Q: The target is a protein tyrosine phosphatase from Spirurina nematodes. The site spans several loops and adjoining helices, mixing hydrophobic patches with charged side chains.

Target sequence: MFAPKLYDVSEVRPYLYLSGFGCITEKKLRDLGITHIIDATNLPNNPHYEGIEYLHIMVDDSLTANLIPHFGNAAQFIRNAQKKSGKALIYCAAGISRSSSLCIMSLVLNEGLSLREAYYDVLDKRPFISPNMTFWRQMIEYECKERGQNTVELLRGMARPIPDVYIKKVKSNVIVAMDKTKQMS

Starting 67-residue minibinder: MFFFFSRFLKKIFEQLKKDARKLYRKAARNGDAELGREILREMLREIDNAMENIATLDEILARLERQ

Modelled complex:
């Protein structure tokens, strides 16, 4: 079984990619056919390449950051790429928190998935994603407000809240890894 | 059991930190040391935040096993 790597560019859908920034080169963008990029880093001077449309969402990976006003814009930007038969890439610094949150919510908004379903779809393709607790609260609030659904709950009684899917993710990931080892033997 | 899960995840995130430092060293060799340092700092922050969630998960799992 191959360990996940920070420099992997994850194909969430044929039209939608998720990564960190540090592994992105112009050659890689061209080879994948990327036409639209959401730059979710708080780095104003990142290289942006000619012929690619950019949406820059300058937020920190912090407990005070706010992604709510960006969920709709990000989802629409990705839909616009699809309408043009293009491909979108969402990245932040490491591809763990900011970009994964935007990616998850794009599946909720564009494909009609529940927040829970969208999280597991993205997790399946990039197994170390870990939105911070502020972003989880914001995604949960957004799903409730927009869809009348509450499919992920924050567990309480600890030093900080944690989404219930993290418990199931840990058990499921270990089970899947053991199953893959069993299949390989 | 649950303790084993968090050790497994910790190993993954420690490897990701090594990968981030490797990317920085490559950027520094190519003359992009300042940009590389900024990217490294942001990557390490994101990874450290994710590792904090593992510590909280350890707490939850320990409580579940006591029940």
């Amino acid at each position: 079984m191959f360990a996940p790597k920070l420099y992997d560019v994850s194909e969430v859908r044929p039209y939608l990619y998720l990564s960190g920034f540090g592994c992105i080169t112009e050659k890689k963008l061209r080879d994948l056919g990327i036409t639209h990029i959401i730059d979710a880093t708080n780095l104003p001077n990142n290289p942006h390449y000619e012929g690619i449309e950019y949406l820059h969402i300058m937020v920190d990976d912090s407990l005070t950051a706010n992604l709510i006003p960006h969920f709709g814009n990000a989802a629409q930007f990705i839909r616009n790429a699809q309408k043009k038969s293009g491909k979108a890439l969402i990245y932040c610094a490491a591809g763990i928190s900011r970009s994964s949150s935007l990616c998850i919510m794009s599946l909720v908004l564009n494909e009609g998935l529940s927040l829970r379903e969208a999280y597991y779809d993205v997790l399946d393709k990039r197994p170390f994603i870990s939105p911070n607790m502020t972003f989880w609260r914001q995604m949960i609030e957004y799903e409730c407000k927009e869809r009348g659904q509450n499919t992920v709950e924050l567990l309480r009684g600890m030093a900080r809240p944690i989404p219930d899917v993290y418990i199931k993710k840990v058990k499921s990931n270990v089970i899947v890894a053991m199953d893959k080892t069993k299949q390989m033997s | 059991m649950f303790f084993f899960f968090s050790r497994f995840l910790k190993k993954i995130f420690e490897q990701l930190k090594k990968d981030a430092r490797k990317l920085y060293r490559k950027a520094a060799r190519n003359g992009d040391a300042e940009l590389g340092r900024e990217i490294l700092r942001e990557m390490l922050r994101e990874i450290d935040n994710a590792m904090e969630n593992i510590a909280t998960l350890d707490e939850i799992l320990a409580r579940l096993e006591r029940q």

How should I read your answers?

A: All structures and outcomes here are computed predictions, plausible but unverified by measurement. Mutations are always in the binder, and three-letter names such as Pro4 belong to the target unless I say otherwise.

Q: The first step changes isoleucine 12 to tryptophan, isoleucine 47 to phenylalanine and glutamate 52 to tyrosine. The originals respectively rest on Pro4, graze Ile96 and form a salt bridge with Arg160. Does this cost any binding?

A: Yes, predicted binding falls sharply, so the starting design remains the current lead. No reliable bound arrangement emerges. The added aromatic bulk may not fit, but no single mutation can be blamed.

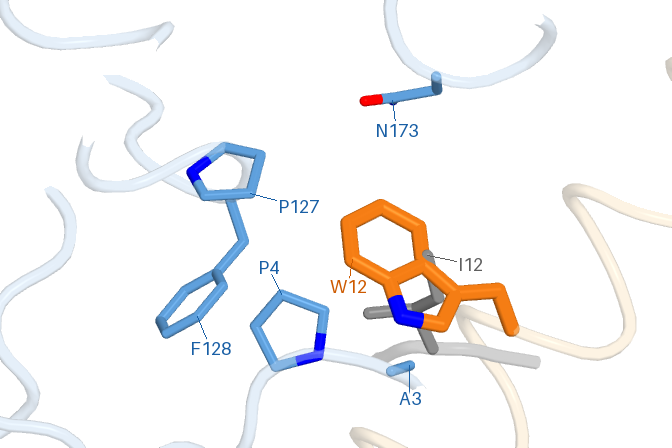
Isoleucine 12 to tryptophan near Pro4 and Phe128, with the old side chain gray, the new one orange and target residues blue. Each close-up shows one of several predicted models, with close polar atoms joined by dashes; a bond that most other predictions lack is treated as absent in the text.

Q: Next come glutamate 38 to alanine, glutamate 42 to glutamine and threonine 56 to glycine. Position 38 touches Leu43, 42 pairs with Arg98 but lies near Asp60, and 56 meets Arg160 and Ile162. Does binding go down?

A: No, it is predicted to rise, making this the current lead. Binder Ala38 keeps Leu43, while binder Gly56 only brushes Ile162. The glutamine touches Ala93 and hydrogen-bonds to Arg98 and the Thr41 backbone, plausibly keeping polar partners while removing repulsion from Asp60.

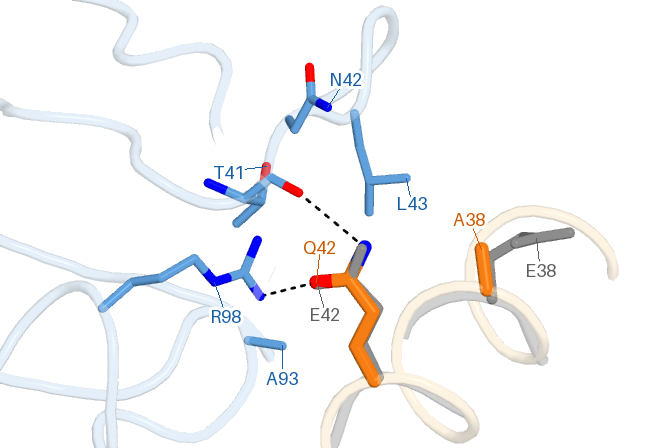
Glutamate 42 to glutamine and glutamate 38 to alanine, with Thr41, Leu43 and Arg98.

Q: Consider phenylalanine 5 to arginine, phenylalanine 8 to tryptophan, leucine 16 to histidine and leucine 57 to methionine. Position 5 contacts Val170 and Val174, 8 has no lasting partner, 16 lies against Lys5, Leu6 and Phe128, and 57 skims Ile162, Ile167 and Val170. Beneficial, detrimental or neutral?

A: Beneficial in the prediction, and all four carry forward. The arginine only grazes the target, but the tryptophan reaches Pro4 and Pro127, and the methionine meets Tyr166. The histidine retains leucine's contacts and adds hydrogen bonds to the Pro4 and Leu6 backbone, which may help anchor the first helix.

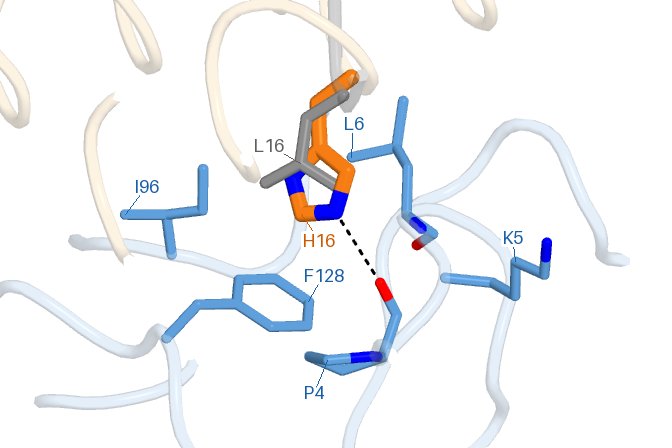
Leucine 16 to histidine, with Pro4, Lys5, Leu6 and Phe128.

Q: Now glutamate 46 to threonine and isoleucine 60 to alanine. The glutamate bonds to the backbone of Ala94, Ile96 and Ser97 and pairs with Arg98, close to Asp61. The isoleucine touches Met158, Ile162 and Ile167. Is binding raised, lowered or preserved?

A: Predicted binding is raised, and both are kept. The alanine retains those neighbors, while the threonine touches Ile96 and hydrogen-bonds to Asp61. Removing a negative charge beside Asp61 may outweigh the lost bonds.

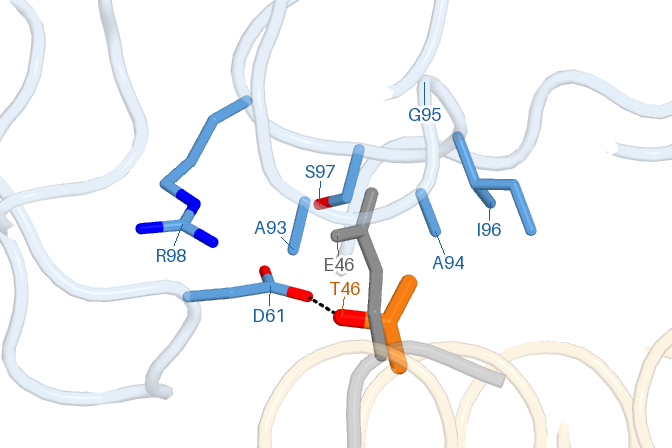
Glutamate 46 to threonine, with Asp61, Ile96 and Arg98.

Q: What happens with aspartate 19 to arginine and leucine 61 to valine? The aspartate sits against Tyr7 with a backbone hydrogen bond, and the leucine touches Ile167.

A: Modelled binding gets much weaker, so neither stays. The arginine touches Tyr7 without that bond, the valine loses Ile167, and binder positions 8, 12 and 16 lose interactions with Pro4. This suggests the first helix sits less securely.

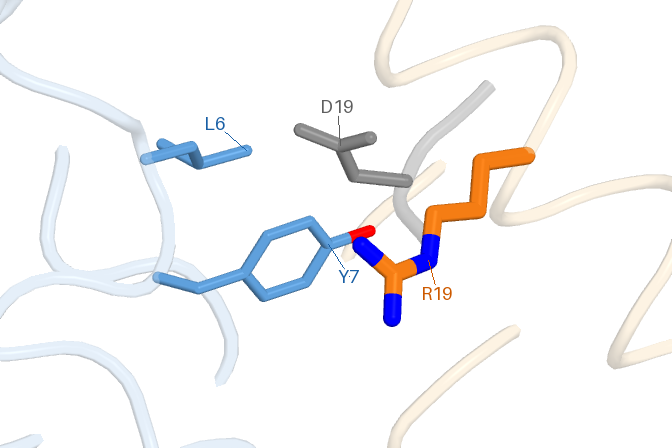
Aspartate 19 to arginine, with Leu6 and Tyr7.

Q: Is there a cost to changing phenylalanine 2 to leucine and tryptophan 8 to phenylalanine? The former, in a loop, has no stable contact; the latter spans Pro4 and Pro127.

A: No, predicted binding holds about level, and the current lead stays. The leucine picks up Ile167, while the smaller ring keeps only Pro4, so the effects may cancel.

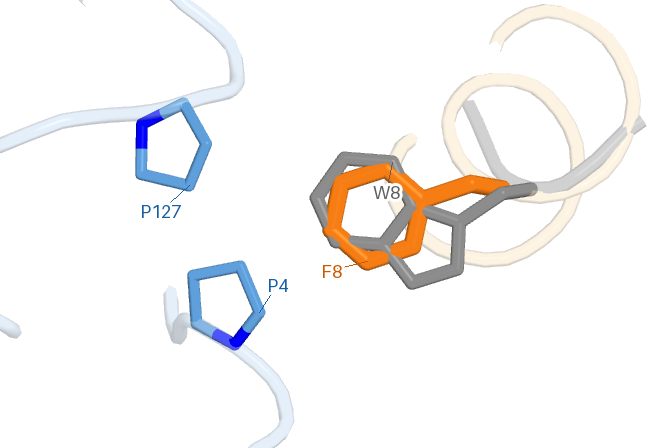
Tryptophan 8 to phenylalanine, with Pro4 and Pro127.

Q: In the second helix, take leucine 35 to histidine and methionine 51 to glutamate. The leucine lightly touches Phe21, Leu43 and Asn46, and the methionine has no regular partner. Does binding drop?

A: No, computed binding goes up, and both join the current lead. The histidine settles against Phe21 and hydrogen-bonds to Asn46. The glutamate makes no lasting contact, so histidine seems the likelier contributor, though this step doesn't separate them.

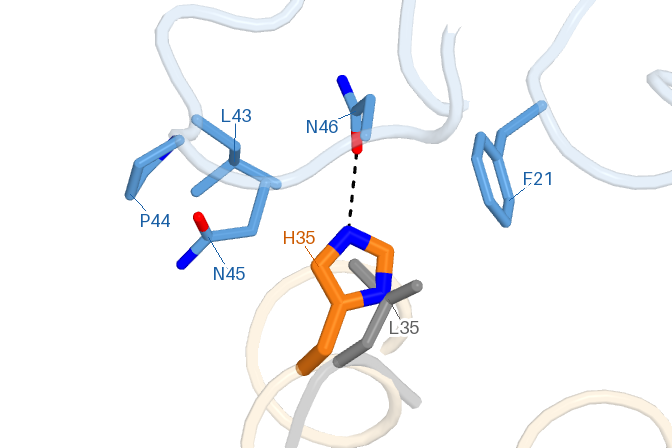
Leucine 35 to histidine, with Phe21, Leu43 and Asn46.

Q: How would you label alanine 20 to glycine, leucine 23 to isoleucine and arginine 45 to leucine? Position 23 rests on Gly22, while 20 and 45 just reach Leu6 and Asp61, respectively.

A: Detrimental to predicted binding, so they are dropped. The isoleucine only skims Tyr7 and Gly22, and binder Met43 loses Ala93. Positions 20 and 45 keep their faint contacts. Looser packing and glycine's tendency to destabilize helices could both contribute.

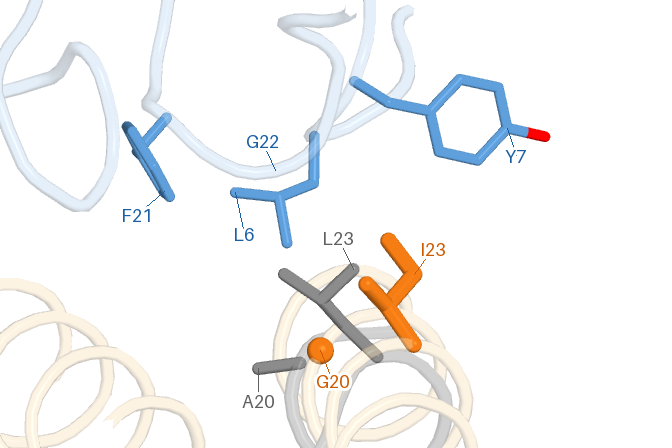
Leucine 23 to isoleucine and alanine 20 to glycine, with Leu6, Tyr7 and Gly22.

Q: Next are leucine 9 to arginine, isoleucine 12 to proline, arginine 45 to lysine and glutamate 52 to leucine. Positions 9 and 12 share Phe128, 12 also meets Pro4, 45 grazes Asp61, and 52 pairs with Arg160. Does this raise, lower or preserve binding?

A: It greatly lowers predicted binding, and the current lead stands. The binder shifts, positions 9 and 12 disengage, and 52 touches Arg160 without a salt bridge. Proline probably disrupts the first helix, and arginine likely suits the hydrophobic patch poorly.

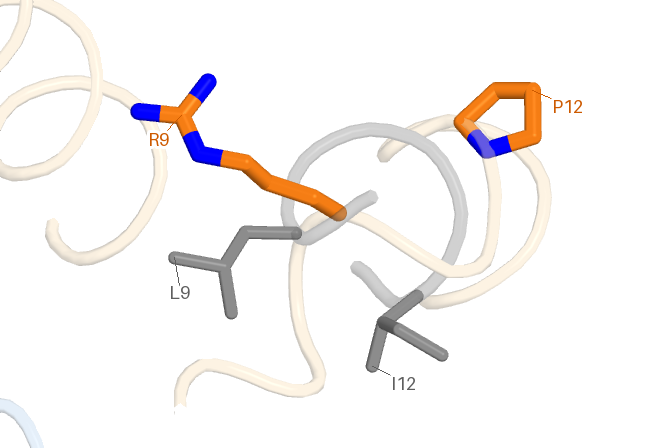
Isoleucine 12 to proline and leucine 9 to arginine, with the old binder overlaid on the new pose and no target residue near enough to draw.

Q: What if we go with glutamate 52 to aspartate and arginine 63 to isoleucine? The glutamate pairs with Arg160; the arginine bonds to the Gly157 backbone and lies against Met158.

A: Expected binding is roughly unchanged, and neither is adopted. The shorter acid still pairs with Arg160 and the isoleucine retains Met158, suggesting the Gly157 bond is dispensable.

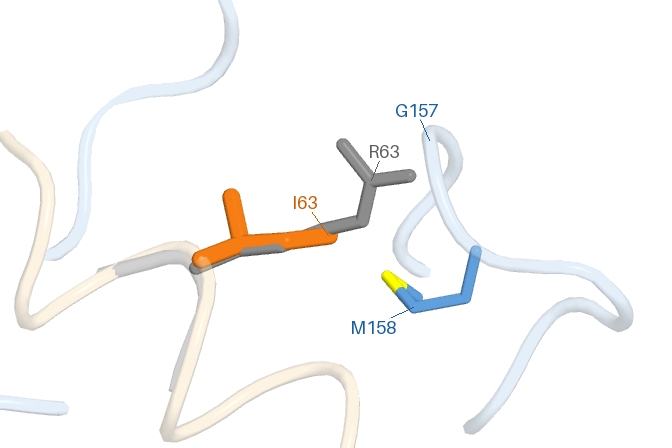
Arginine 63 to isoleucine, with Gly157 and Met158.

Q: Take isoleucine 12 to glutamine and histidine 35 to tyrosine. The isoleucine contacts Pro4 and Phe128, the histidine Phe21 and Asn46. Do we lose anything?

A: Yes, a great deal of predicted binding, so both are discarded. The tyrosine keeps histidine's partners, but the glutamine merely brushes Ala3 and Pro4, and binder His16 loses its Pro4 bond. Lost hydrophobic packing at 12 is a plausible cause, though tyrosine's size could matter too.

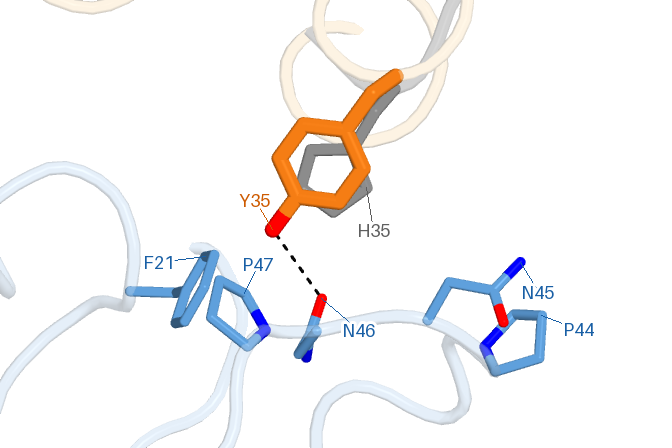
Histidine 35 to tyrosine, with Phe21 and Asn46.

Q: Now methionine 1 to isoleucine, phenylalanine 2 to tryptophan, leucine 23 to glutamate and glutamate 59 to aspartate. Position 1 grazes Ile175, 2 lacks a steady partner, 23 covers Gly22, and 59 touches Met158 and bonds to the Ala159 backbone. Does binding fall?

A: Yes, steeply in the prediction, and none is kept. Positions 1 and 2 make little contact, 23 trades Gly22 for Tyr7, 59 loses its hydrogen bond, and binder His35 leaves Phe21. The new charge at 23 and shorter reach at 59 may both hurt.

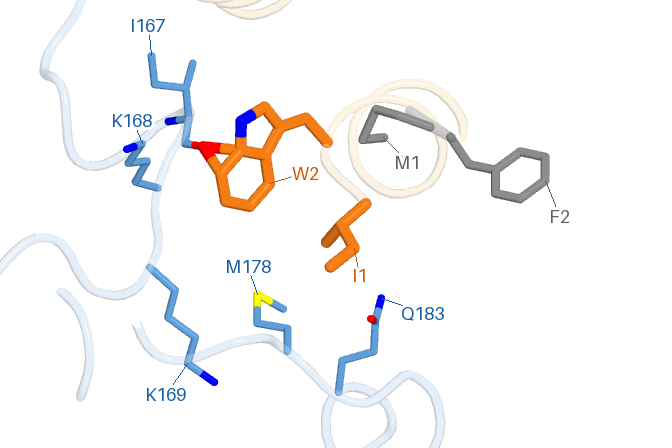
Phenylalanine 2 to tryptophan and methionine 1 to isoleucine near Ile167 and Lys169, with the old binder overlaid on the new pose.

Q: Which label fits phenylalanine 13 to tyrosine with glutamate 52 to aspartate? Their present partners are Phe128 and Arg160, respectively.

A: Neutral for predicted binding, leaving the current lead in place. The tyrosine exchanges packing on Phe128 for a hydrogen bond to its backbone, apparently an even trade, and the aspartate preserves the salt bridge.

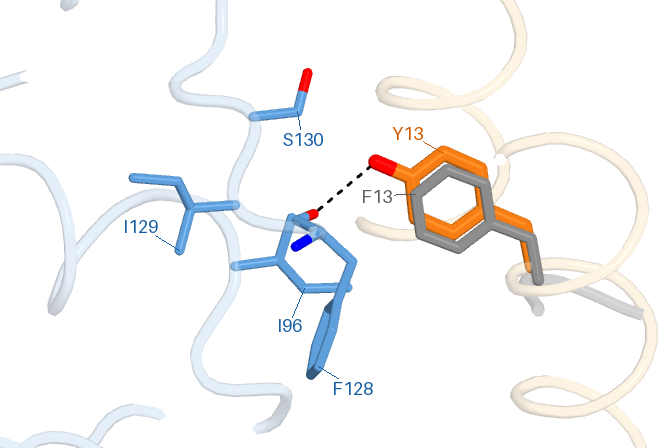
Phenylalanine 13 to tyrosine, with Ile96 and Phe128.

Q: Consider isoleucine 12 to threonine, histidine 16 to phenylalanine, histidine 35 to leucine and threonine 46 to glutamate. Position 12 meets Pro4 and Phe128; hydrogen bonds link 16 to Pro4 and Leu6, 35 to Asn46, and 46 to Asp61. Does binding rise, fall or hold?

A: Modelled binding falls, so the set is rejected. Contacts at 12 and 35 become faint, and the phenylalanine packs without histidine's bonds. The glutamate regains its backbone bonds and salt bridge but again sits by Asp61. Any of these mutations could contribute.

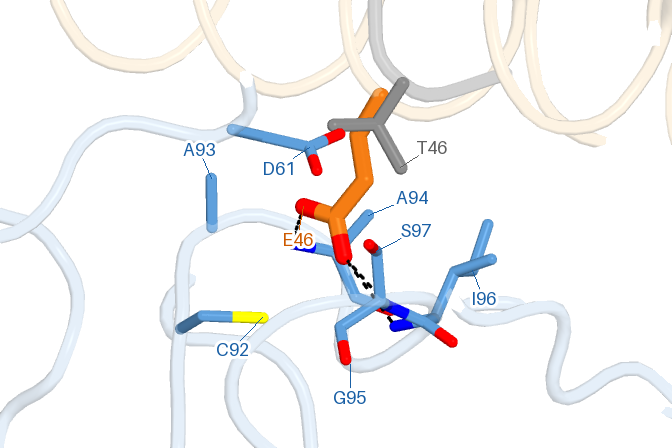
Threonine 46 to glutamate, with Asp61, Ala94, Ile96 and Ser97.

Q: What happens with isoleucine 39 to arginine, alanine 50 to arginine, alanine 60 to serine and leucine 64 to phenylalanine? Position 39 lies on Phe21 and Leu43, 50 skims Ile96 and Ser130, 60 meets Met158 and Ile167, and 64 touches Ile167.

A: Predicted binding gets far weaker, and none carries forward. Binder Arg50 gains a salt bridge with Asp61, but the binder shifts, 39 loses Leu43, and 60 and 64 leave Ile167. The larger side chains may displace it from its hydrophobic contacts.

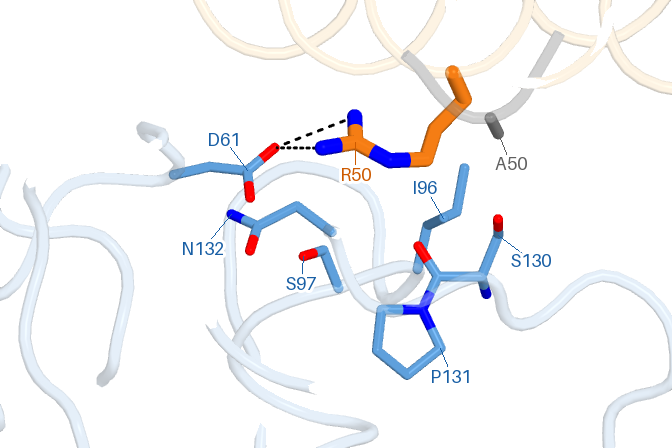
Alanine 50 to arginine, with Asp61, Ser130 and Asn132.

Q: Which design comes out best overall?

A: The one combining the second, third, fourth and seventh steps. It is predicted to bind far better than the start, with a confidently modelled interface.

Final sequence: MFFFRSRWLKKIFEQHKKDARKLYRKAARNGDAEHGRAILRQMLRTIDNAEENIAGMDEALARLERQ

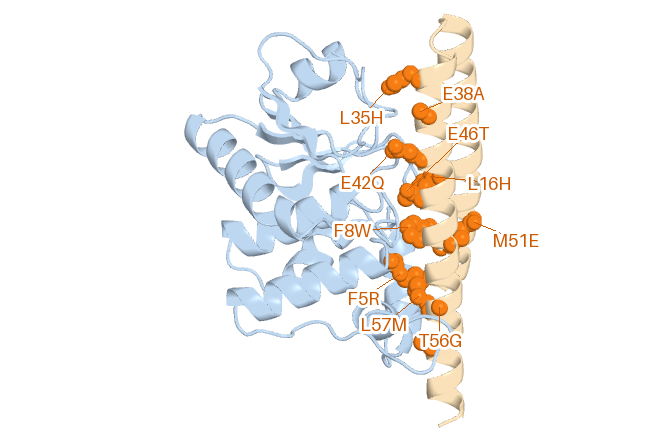
The final complex, with the target pale blue, the binder pale orange and side chains that differ from the start as orange spheres.

Q: So what does this target want from a binder?

A: The mutations come in groups, so individual preferences are inferences. On the binder's first helix, the predictions favor aromatics at 8 and 13 and aliphatic side chains at 9 and 12, covering Pro4, Pro127 and Phe128. They also favor histidine at 16 to bond with exposed backbone, and leucine at 23 against Gly22.

On the second helix, they favor histidine at 35, hydrophobic residues at 39 and 43, and uncharged hydrogen-bonders at 42 and 46, near Asp60 and Asp61. Further along, they favor an acid at 52 for Arg160 and nonpolar residues at 57, 60 and 64 against Met158, Tyr166 and Ile167.

They argue against proline, polar or very bulky residues at 12, arginine at 19, new charges at the packing positions 9, 23 and 39, and acids facing the target's aspartates.